Side-chain requirements for an antibody Fv against an XRE family regulator

This site posed the problem of binding a surface that mixes charged helical side chains, nonpolar patches and a loop with exposed backbone. A binder must cover the nonpolar parts while replacing the hydrogen bonds that the polar groups would otherwise make with water. The target was an XRE family transcriptional regulator from Bacillales, possibly a single domain of it. All structures and binding changes described here were predicted by a computational model, and none was observed experimentally.

Target sequence: MSNIVEEHRKKLEKSQEEIATHLGISRQHYNAIENNRSKPSVELAKALAEVLGISWTIFFDNEVNT

Starting Fv: VH: EVQLVQSGAEVKKPGSSVKVSCKASGGTFSKYWVNWVRQAPGQGLEWMGGILLKYGLTNYAQKFQGRVTITADESTSTAYMELSSLRSEDTAVYFCARTLELSFPTLAIWGQGTMVTVSS VL: QSVLTQPPSASGTPGLRVTISCSGSSSNIGDTGVNWYQHLPGTAPKLLIHSNNKRPSGVPDRFSGSKSGTSASLAISGLQSEDEADYYCAAFDNDEVSIVFGGGTKLTVL

This is the structural model for those sequences.
């Protein structure tokens, strides 16, 4: 199973807290997004994608896991 | 070398609105959070909200939700804060402050402040 | 009132060291760390310390910061008369989803 969002965060050696704080959201909100329990707004998705070095559309694709 | 220059002082009546501008000189504006912080007479600093212009991402303090609107215009490198339904307790100096790139909540560069006086 | 607690005033003697405390909680300083700002009334605030203990370019090394658990401290060594100012701690709070400030400490240099 692969979580592209988590993999890219860990390559940057950043905690969920660090990413969430820099984008002005709670760690709980970020955790829900990273674990596919919540969808970010388009605005937040684009900001996350720039930080993580991924395509923002990943947050809106079918979350085909693993 | 980046400077933030704010609009001039304003005197307002209760119930009206005020819109304060914050213009960045030199460099890109869109990759940074622009935040608004106020200080009422004899009080400390109070964060109101901010915007990450490139993505239109806003964050408002709960206290100001519904009364504050923060916007920005990338073409003029200017951010705006509008506070509606003014009351006398909104009399304060309003500062804009910019982060370093994607480094909310660190307020690295500050504008000079804009005095807003609300009186009848 | 202020989410972070600072003493309302502090005083120090020129050439000596003064510290200013800041008390928060797990949801702010504990989770996300602390920043410090210097504010001379009539001017803009100035960032002194970010990420608990880091000085931005241009801030003298006589200013230092530390964090322990949910508390933070700003230290000023070699105190100078121009250090007389208001000092604010700040943090992001995960519960408020906001930047929160201390009430400020007015430092007098005697």
């Amino acid at each position: 199973m692969s979580n592209i969002v988590e993999e890219h965060r860990k390559k940057l050696e950043k905690s969920q807290e660090e990413i969430a704080t820099h984008l002005g959201i709670s760690r709980q909100h970020y955790n829900a997004i990273e674990n596919n329990r919540s969808k970010p707004s388009v605005e937040l998705a684009k900001a996350l994608a720039e930080v993580l070095g991924i395509s923002w559309t990943i947050f809106f694709d079918n979350e085909v896991n693993t | 070398e980046v400077q933030l220059v704010q609009s001039g002082a304003e005197v307002k009546k209760p119930g009206s609105s005020v819109k304060v501008s914050c213009k960045a000189s030199g460099g890109t504006f869109s990759k940074y959070w622009v935040n608004w912080v106020r200080q009422a007479p004899g009080q400390g600093l109070e964060w109101m909200g901010g915007i990450l212009l490139k993505y239109g991402l806003t964050n408002y303090a709960q206290k100001f939700q519904g009364r504050v609107t923060i916007t920005a215009d990338e073409s003029t490198s200017t951010a705006y804060m509008e506070l509606s339904s003014l009351r006398s307790e909104d009399t304060a100096v309003y500062f804009c402050a910019r982060t370093l790139e994607l480094s909310f909540p660190t307020l690295a560069i500050w504008g000079q402040g804009t005095m807003v006086t609300v009186s009848s | 009132q202020s989410v972070l607690t600072q003493p309302p005033s502090a005083s120090g003697t020129p050439g000596l060291r003064v510290t200013i405390s800041c008390s928060g909680s797990s949801s702010n300083i504990g989770d996300t760390g602390v920043n410090w700002y210097q504010h001379l009334p009539g001017t803009a605030p100035k960032l002194l310390i970010h990420s608990n203990n880091k000085r931005p370019s241009g801030v003298p090394d006589r200013f230092s910061g530390s964090k322990s658990g949910t508390s933070a401290s700003l230290a000023i060594s070699g105190l100078q008369s121009e250090d007389e100012a208001d000092y604010y701690c700040a943090a992001f709070d995960n519960d408020e989803v906001s930047i929160v400030f201390g009430g400020g400490t007015k430092l007098t240099v005697l």

Binder residues are marked HC (heavy chain) or LC (light chain) and numbered sequentially along each chain, while unmarked residues belong to the target. In the starting model, CDR-H2 faced the helix spanning E43 to E50, and CDR-H3 and the light chain met the stretch from E17 to R27. Each variant was compared with the template, the best design up to that point.

(1) HC G56F, in CDR-H2, scored about level with the template. Glycine had only grazed E43, and phenylalanine did no more, so the added ring apparently found little to cover. The template was kept.

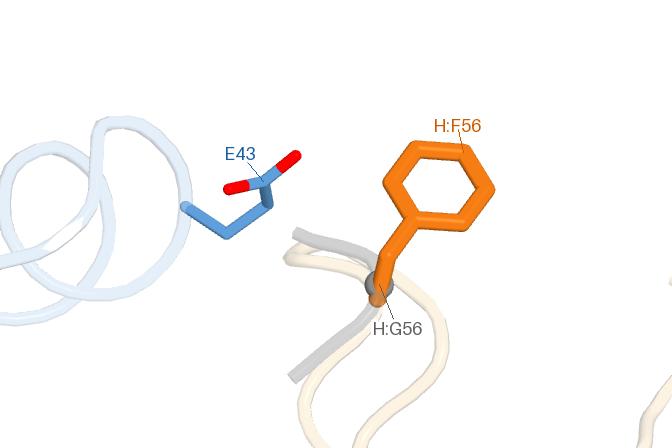
HC G56F beside target E43, with the old side chain in gray, the new one in orange and target residues in blue. Here and below, any dashes link polar atoms that lie close in one sampled model; the text goes by what most predictions agree on, which may be fewer bonds.

(2) HC L102M, in CDR-H3, was computed to be favorable and entered the template. Leucine had made marginal contact with H22 and V51, whereas the methionine residue formed a backbone hydrogen bond to H22. Its flexible, unbranched side chain may have let the loop settle closer to the target.

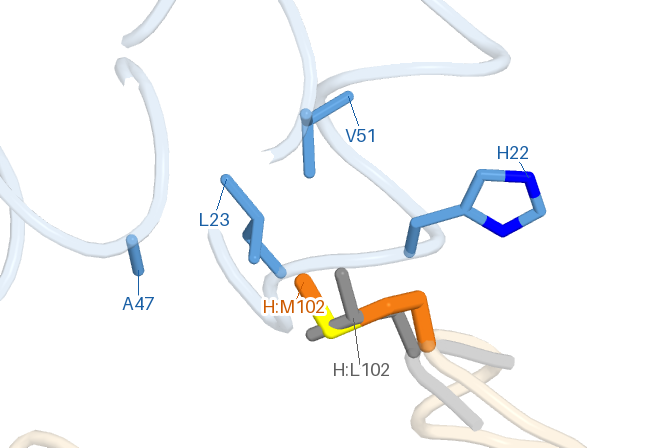
HC L102M with target H22, L23, A47 and V51.

(3) LC N94W, in CDR-L3, scored below the template and was dropped. Asparagine had hydrogen bonded to E17 and the backbone of R27. Tryptophan lost both bonds and lay against R27 and Q28, which was probably poor compensation at so polar an edge.

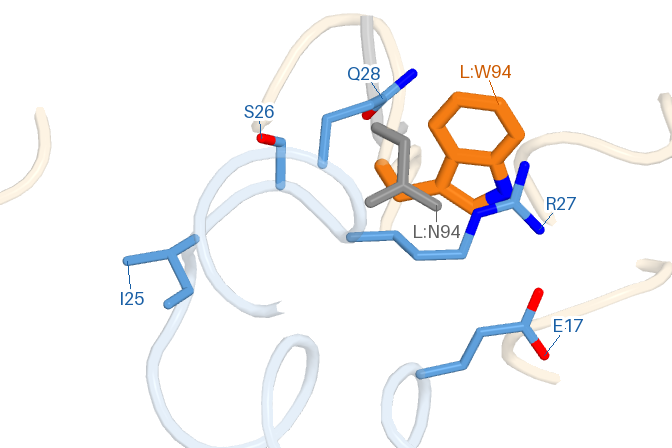
LC N94W with target E17, R27 and Q28.

(4) The CDR-H3 swap HC S103Y scored above the template and was retained. Serine had scarcely reached H22, while tyrosine rested on both T21 and H22. Neighbors shifted too: HC F104 gained contact with L23, though the hydrogen bonds from HC W33 to H22 and LC N94 to E17 disappeared. Fuller coverage around H22 plausibly outweighed these losses.

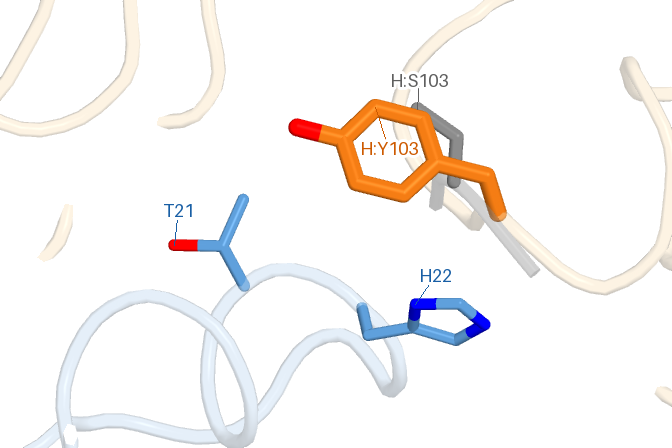
HC S103Y with target T21 and H22.

(5) LC N94D was computed to be favorable and was carried forward. Like the asparagine in this template, aspartate lay against S26 and hydrogen bonded to the R27 backbone. It also brought a negative charge near E17, which would ordinarily be repulsive, so the contacts did not explain the gain.

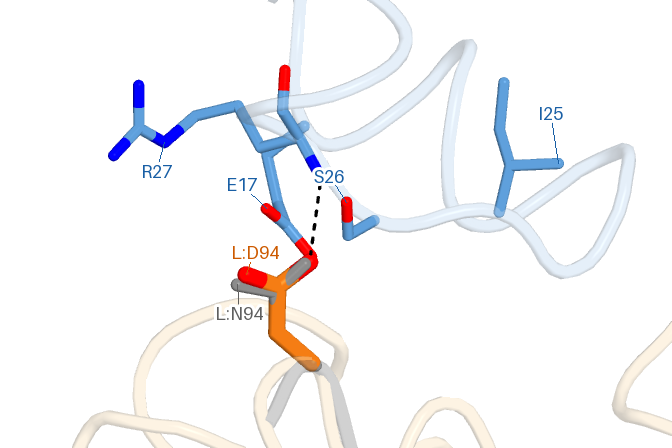
LC N94D with target E17, S26 and R27.

(6) With HC Y103M the design scored much as before, and tyrosine stayed. Methionine kept the contact with H22 but not T21. HC W33 regained its bond to the H22 backbone, while HC N59 and HC F104 lost contacts with L23. These changes may have balanced, suggesting that an aromatic ring was not essential here.

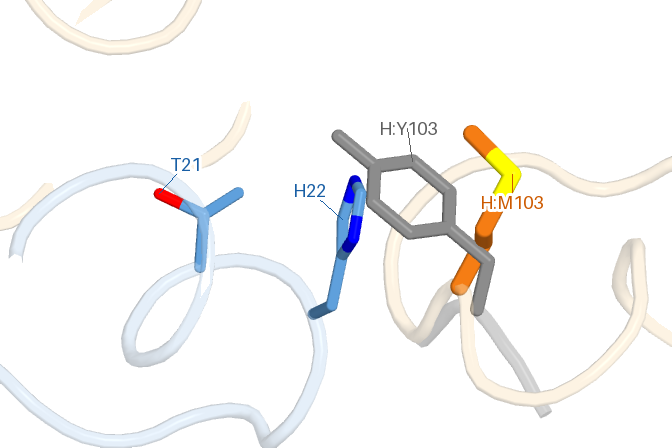
HC Y103M with target T21 and H22.

(7) HC Y55L, in CDR-H2, scored far below the template and was rejected. Tyrosine had covered K46 and A47 and hydrogen bonded to E50, whereas the leucine variant could not be placed reliably on the target. Leucine has neither a flat ring nor a hydroxyl, and either loss might have been responsible.

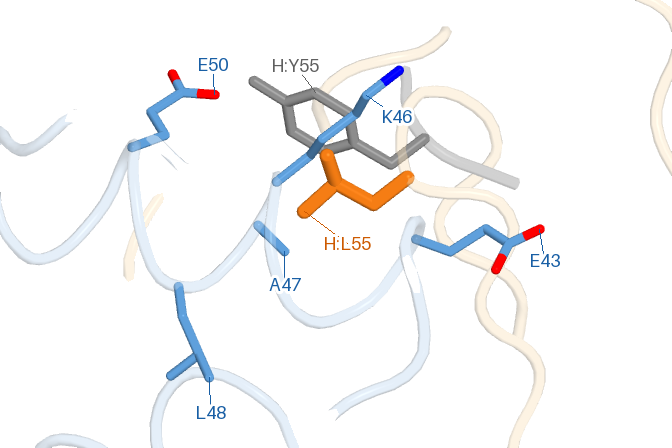
HC Y55L laid onto the earlier design's pose, with target K46, A47 and E50.

(8) HC N59M, also in CDR-H2, was computed to be strongly unfavorable and was discarded. Asparagine had hydrogen bonded to the backbone of L23 and G24. Methionine merely leaned on G24, and HC M102 and HC F104 lost contact with A47 and L23, respectively. The nonpolar side chain probably left backbone groups covered but without a partner.

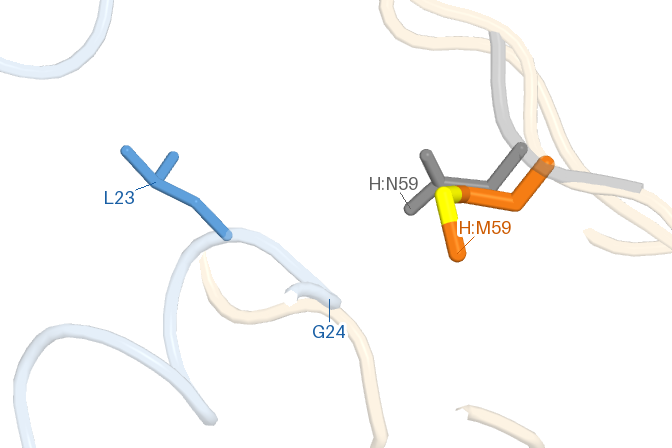
HC N59M with target L23 and G24.

(9) For LC F92S, in CDR-L3, the design scored far below the template, which was kept. The phenyl ring had spanned T21, G24 and I25, but serine only brushed T21. Because glycine has no side chain, G24 offers a flat patch for a ring to cover, and serine was presumably too small to do so.

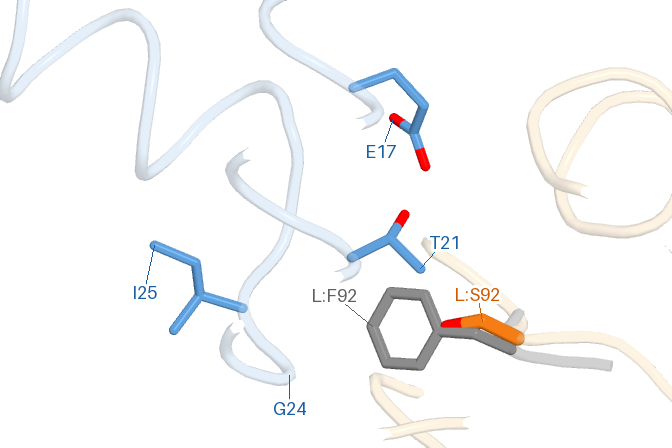
LC F92S with target T21, G24 and I25.

(10) The CDR-L1 swap LC T32K was computed to be unfavorable and was not adopted. Threonine had rested against E17 and T21. Lysine kept the E17 contact, added a salt bridge to it and hydrogen bonded to T21. The contacts alone did not account for the decline, although ordering and desolvating a long charged side chain can cost more than such bonds return.

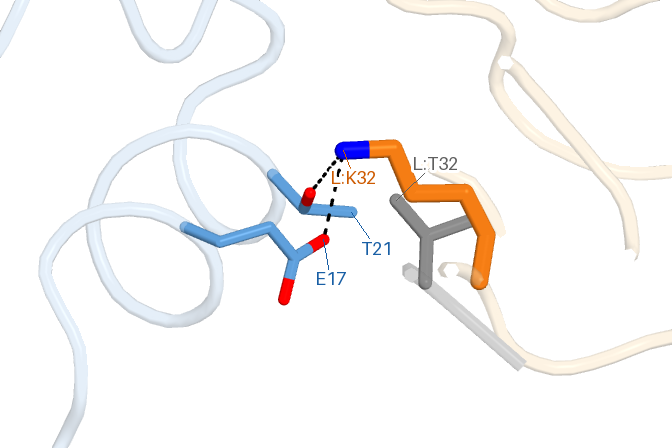
LC T32K with target E17 and T21.

(11) HC P105S, in CDR-H3, scored far below the template and was set aside. Proline had sat against T21, which serine hardly reached. HC Y103 also lost contact with T21, and HC N59 lost its bond to L23. Proline probably both supplied nonpolar surface and stiffened the loop that positioned its neighbors.

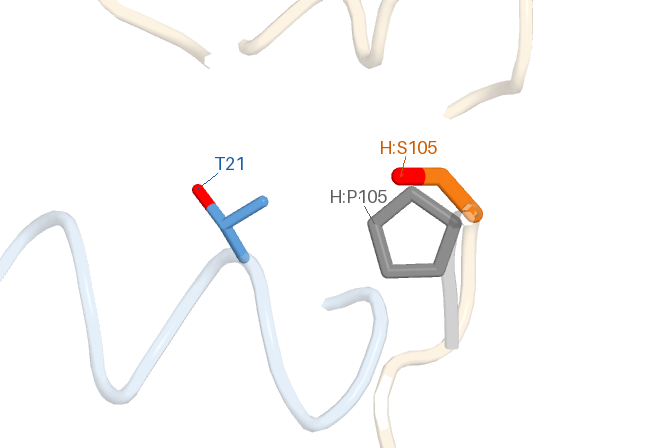
HC P105S with target T21.

(12) The pair HC Y103S + LC F92L was computed to be strongly unfavorable and was rejected. The two original rings had together covered T21, H22, G24 and I25, and without them no dependable binding pose emerged. The penalty could not be divided between the swaps, though serine had already fared worse than the ring at each position.

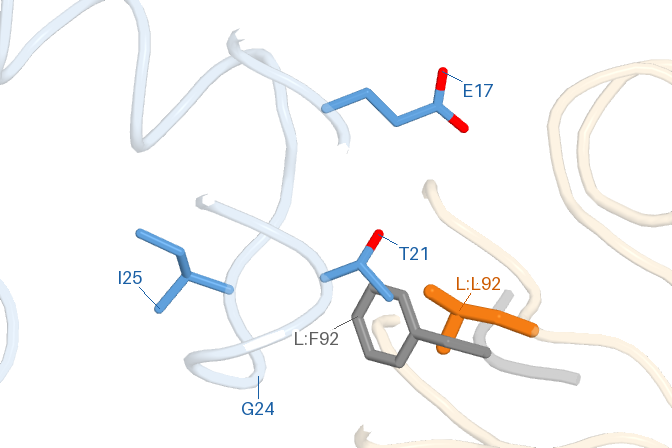
LC F92L with target T21, G24 and I25.

(13) HC N59D scored far below the template, so asparagine remained. Its bonds to the L23 and G24 backbone had no counterpart to inspect, since the variant's placement was uncertain. Aspartate is similar in shape but charged and unable to donate a hydrogen bond. Together with the methionine result, this suggested a need for a neutral donor facing backbone carbonyls.

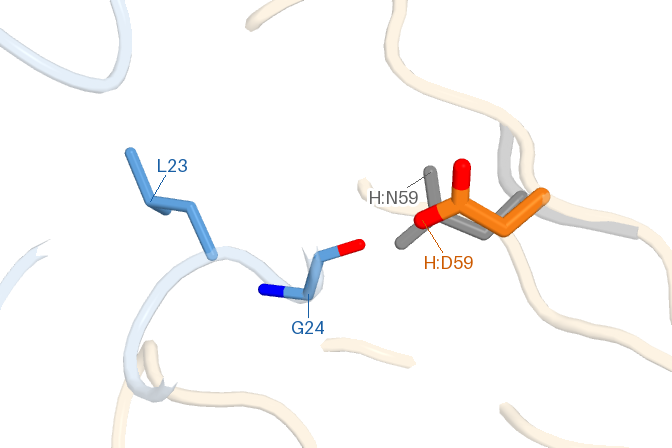
HC N59D laid onto the earlier design's pose, with target L23 and G24.

(14) HC M102Y was computed to be unfavorable and was dropped. In this template methionine lay against A47 and E50, and tyrosine retained only E50. HC W33 gained a bond to H22 as HC N59 lost one to L23. Methionine had now outscored both leucine and tyrosine, consistent with a space suited to a slender, flexible side chain.

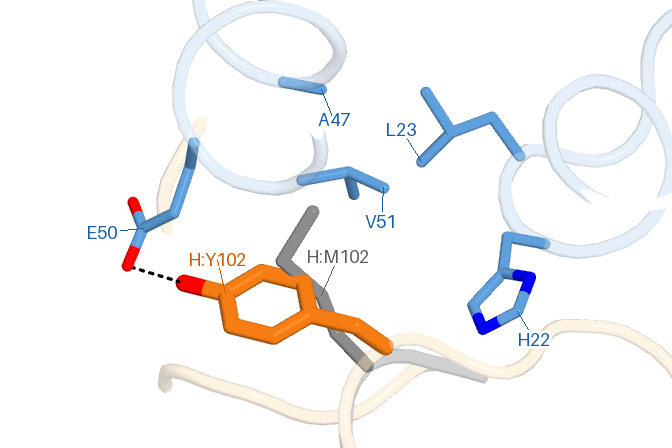
HC M102Y with target H22, A47, E50 and V51.

(15) With LC T32Y the design scored below the template, and threonine was kept. Tyrosine touched E17 but gave up threonine's contact with T21, while LC D31 lost contact with E17 and HC F104 with L23. As lysine had also been unfavorable, this position seemed to prefer a compact residue.

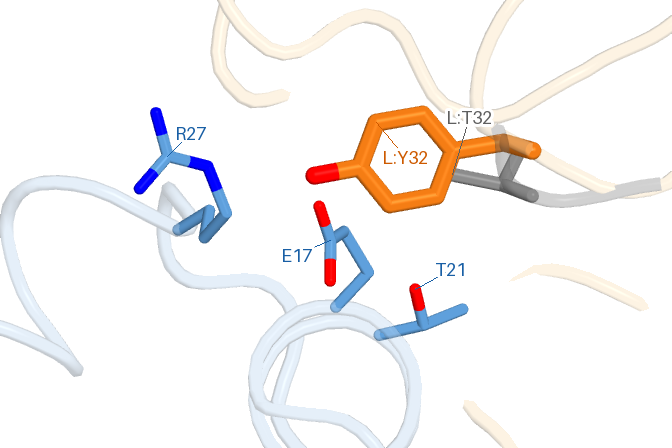
LC T32Y with target E17, T21 and R27.

(16) HC Y103N + LC G33A scored above the template and replaced it. Asparagine touched H22 but, unlike tyrosine, not T21, and position LC 33 in CDR-L1 made no consistent target contact before or after. HC W33 regained its bond to the H22 backbone and HC F104 settled onto H22, while contacts with L23 and T21 were lost elsewhere. A very similar rearrangement had been neutral with HC Y103M, so it did not explain the gain, and neither swap could be credited alone.

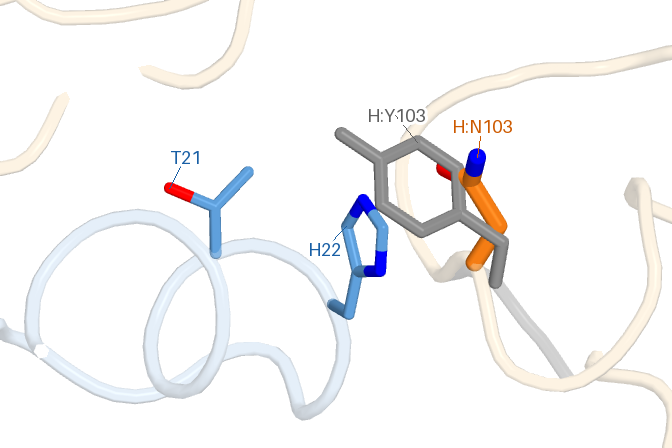
HC Y103N with target T21 and H22.

(17) HC F104S, in CDR-H3, was computed to be strongly unfavorable and was discarded. Phenylalanine had covered H22 and G24 and formed a backbone-to-backbone hydrogen bond with H22. The serine variant yielded no trustworthy pose. Serine could in principle make the same backbone bond, so the missing ring was the likelier cause.

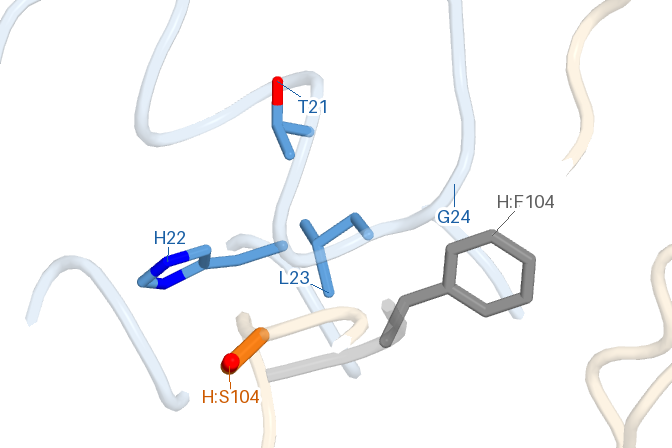
HC F104S laid onto the earlier design's pose, with target H22 and G24.

(18) HC P105V + LC F92Y scored below the template and was not retained. Valine preserved proline's contact with T21. Tyrosine, like phenylalanine, covered T21 and G24, but it hydrogen bonded to the I25 backbone instead of packing against that residue, and HC L57 lost contact with E43. A looser loop or a poorly accommodated hydroxyl could have been responsible, but the pairing left this unresolved.

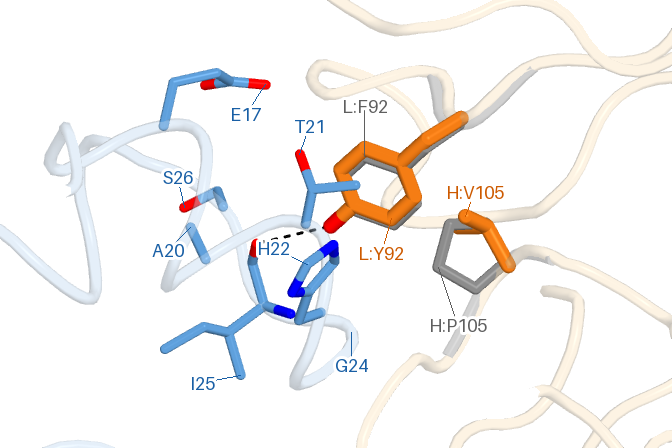
HC P105V + LC F92Y with target T21, G24 and I25.

The best design overall was variant 16, which differed from the start by HC L102M + HC S103N + LC G33A + LC N94D. It scored far above the starting Fv, and its interface was predicted with confidence.

Final Fv: VH: EVQLVQSGAEVKKPGSSVKVSCKASGGTFSKYWVNWVRQAPGQGLEWMGGILLKYGLTNYAQKFQGRVTITADESTSTAYMELSSLRSEDTAVYFCARTLEMNFPTLAIWGQGTMVTVSS VL: QSVLTQPPSASGTPGLRVTISCSGSSSNIGDTAVNWYQHLPGTAPKLLIHSNNKRPSGVPDRFSGSKSGTSASLAISGLQSEDEADYYCAAFDDDEVSIVFGGGTKLTVL

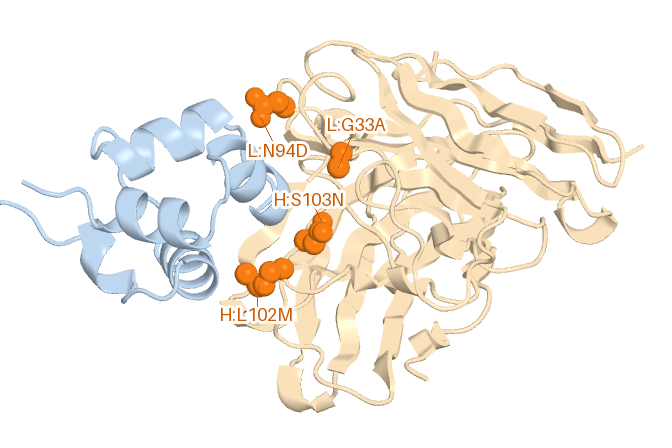
The final complex, with the target in pale blue, the binder in pale orange and side chains that differ from the start as orange spheres.

The predictions favored a binder that covered the target from T21 to I25 with nonpolar rings while satisfying its exposed backbone. Phenylalanine at HC 104 and LC 92, proline at HC 105 and the neutral amide of HC N59 appeared to carry this region, supported in the model by HC W33 and LC V97. On the neighboring helix, the predictions favored tyrosine at HC 55, covering K46 and A47 and bonding to E50, which also formed modelled salt bridges with HC K31 and HC K54.

Around this core, the preferred residues were a flexible methionine at HC 102, a compact threonine at LC 32 and a small polar residue, preferably aspartate, at LC 94 to meet the R27 backbone. HC 103 accepted varied side chains that reached H22, with the best design pairing asparagine there with LC A33. The predictions argued against shrinking the core rings to serine, placing leucine at HC 55, losing the donor at HC 59, or adding bulk at HC 102, LC 32 and LC 94. An extra salt bridge or hydrogen bond did not in itself ensure better predicted binding.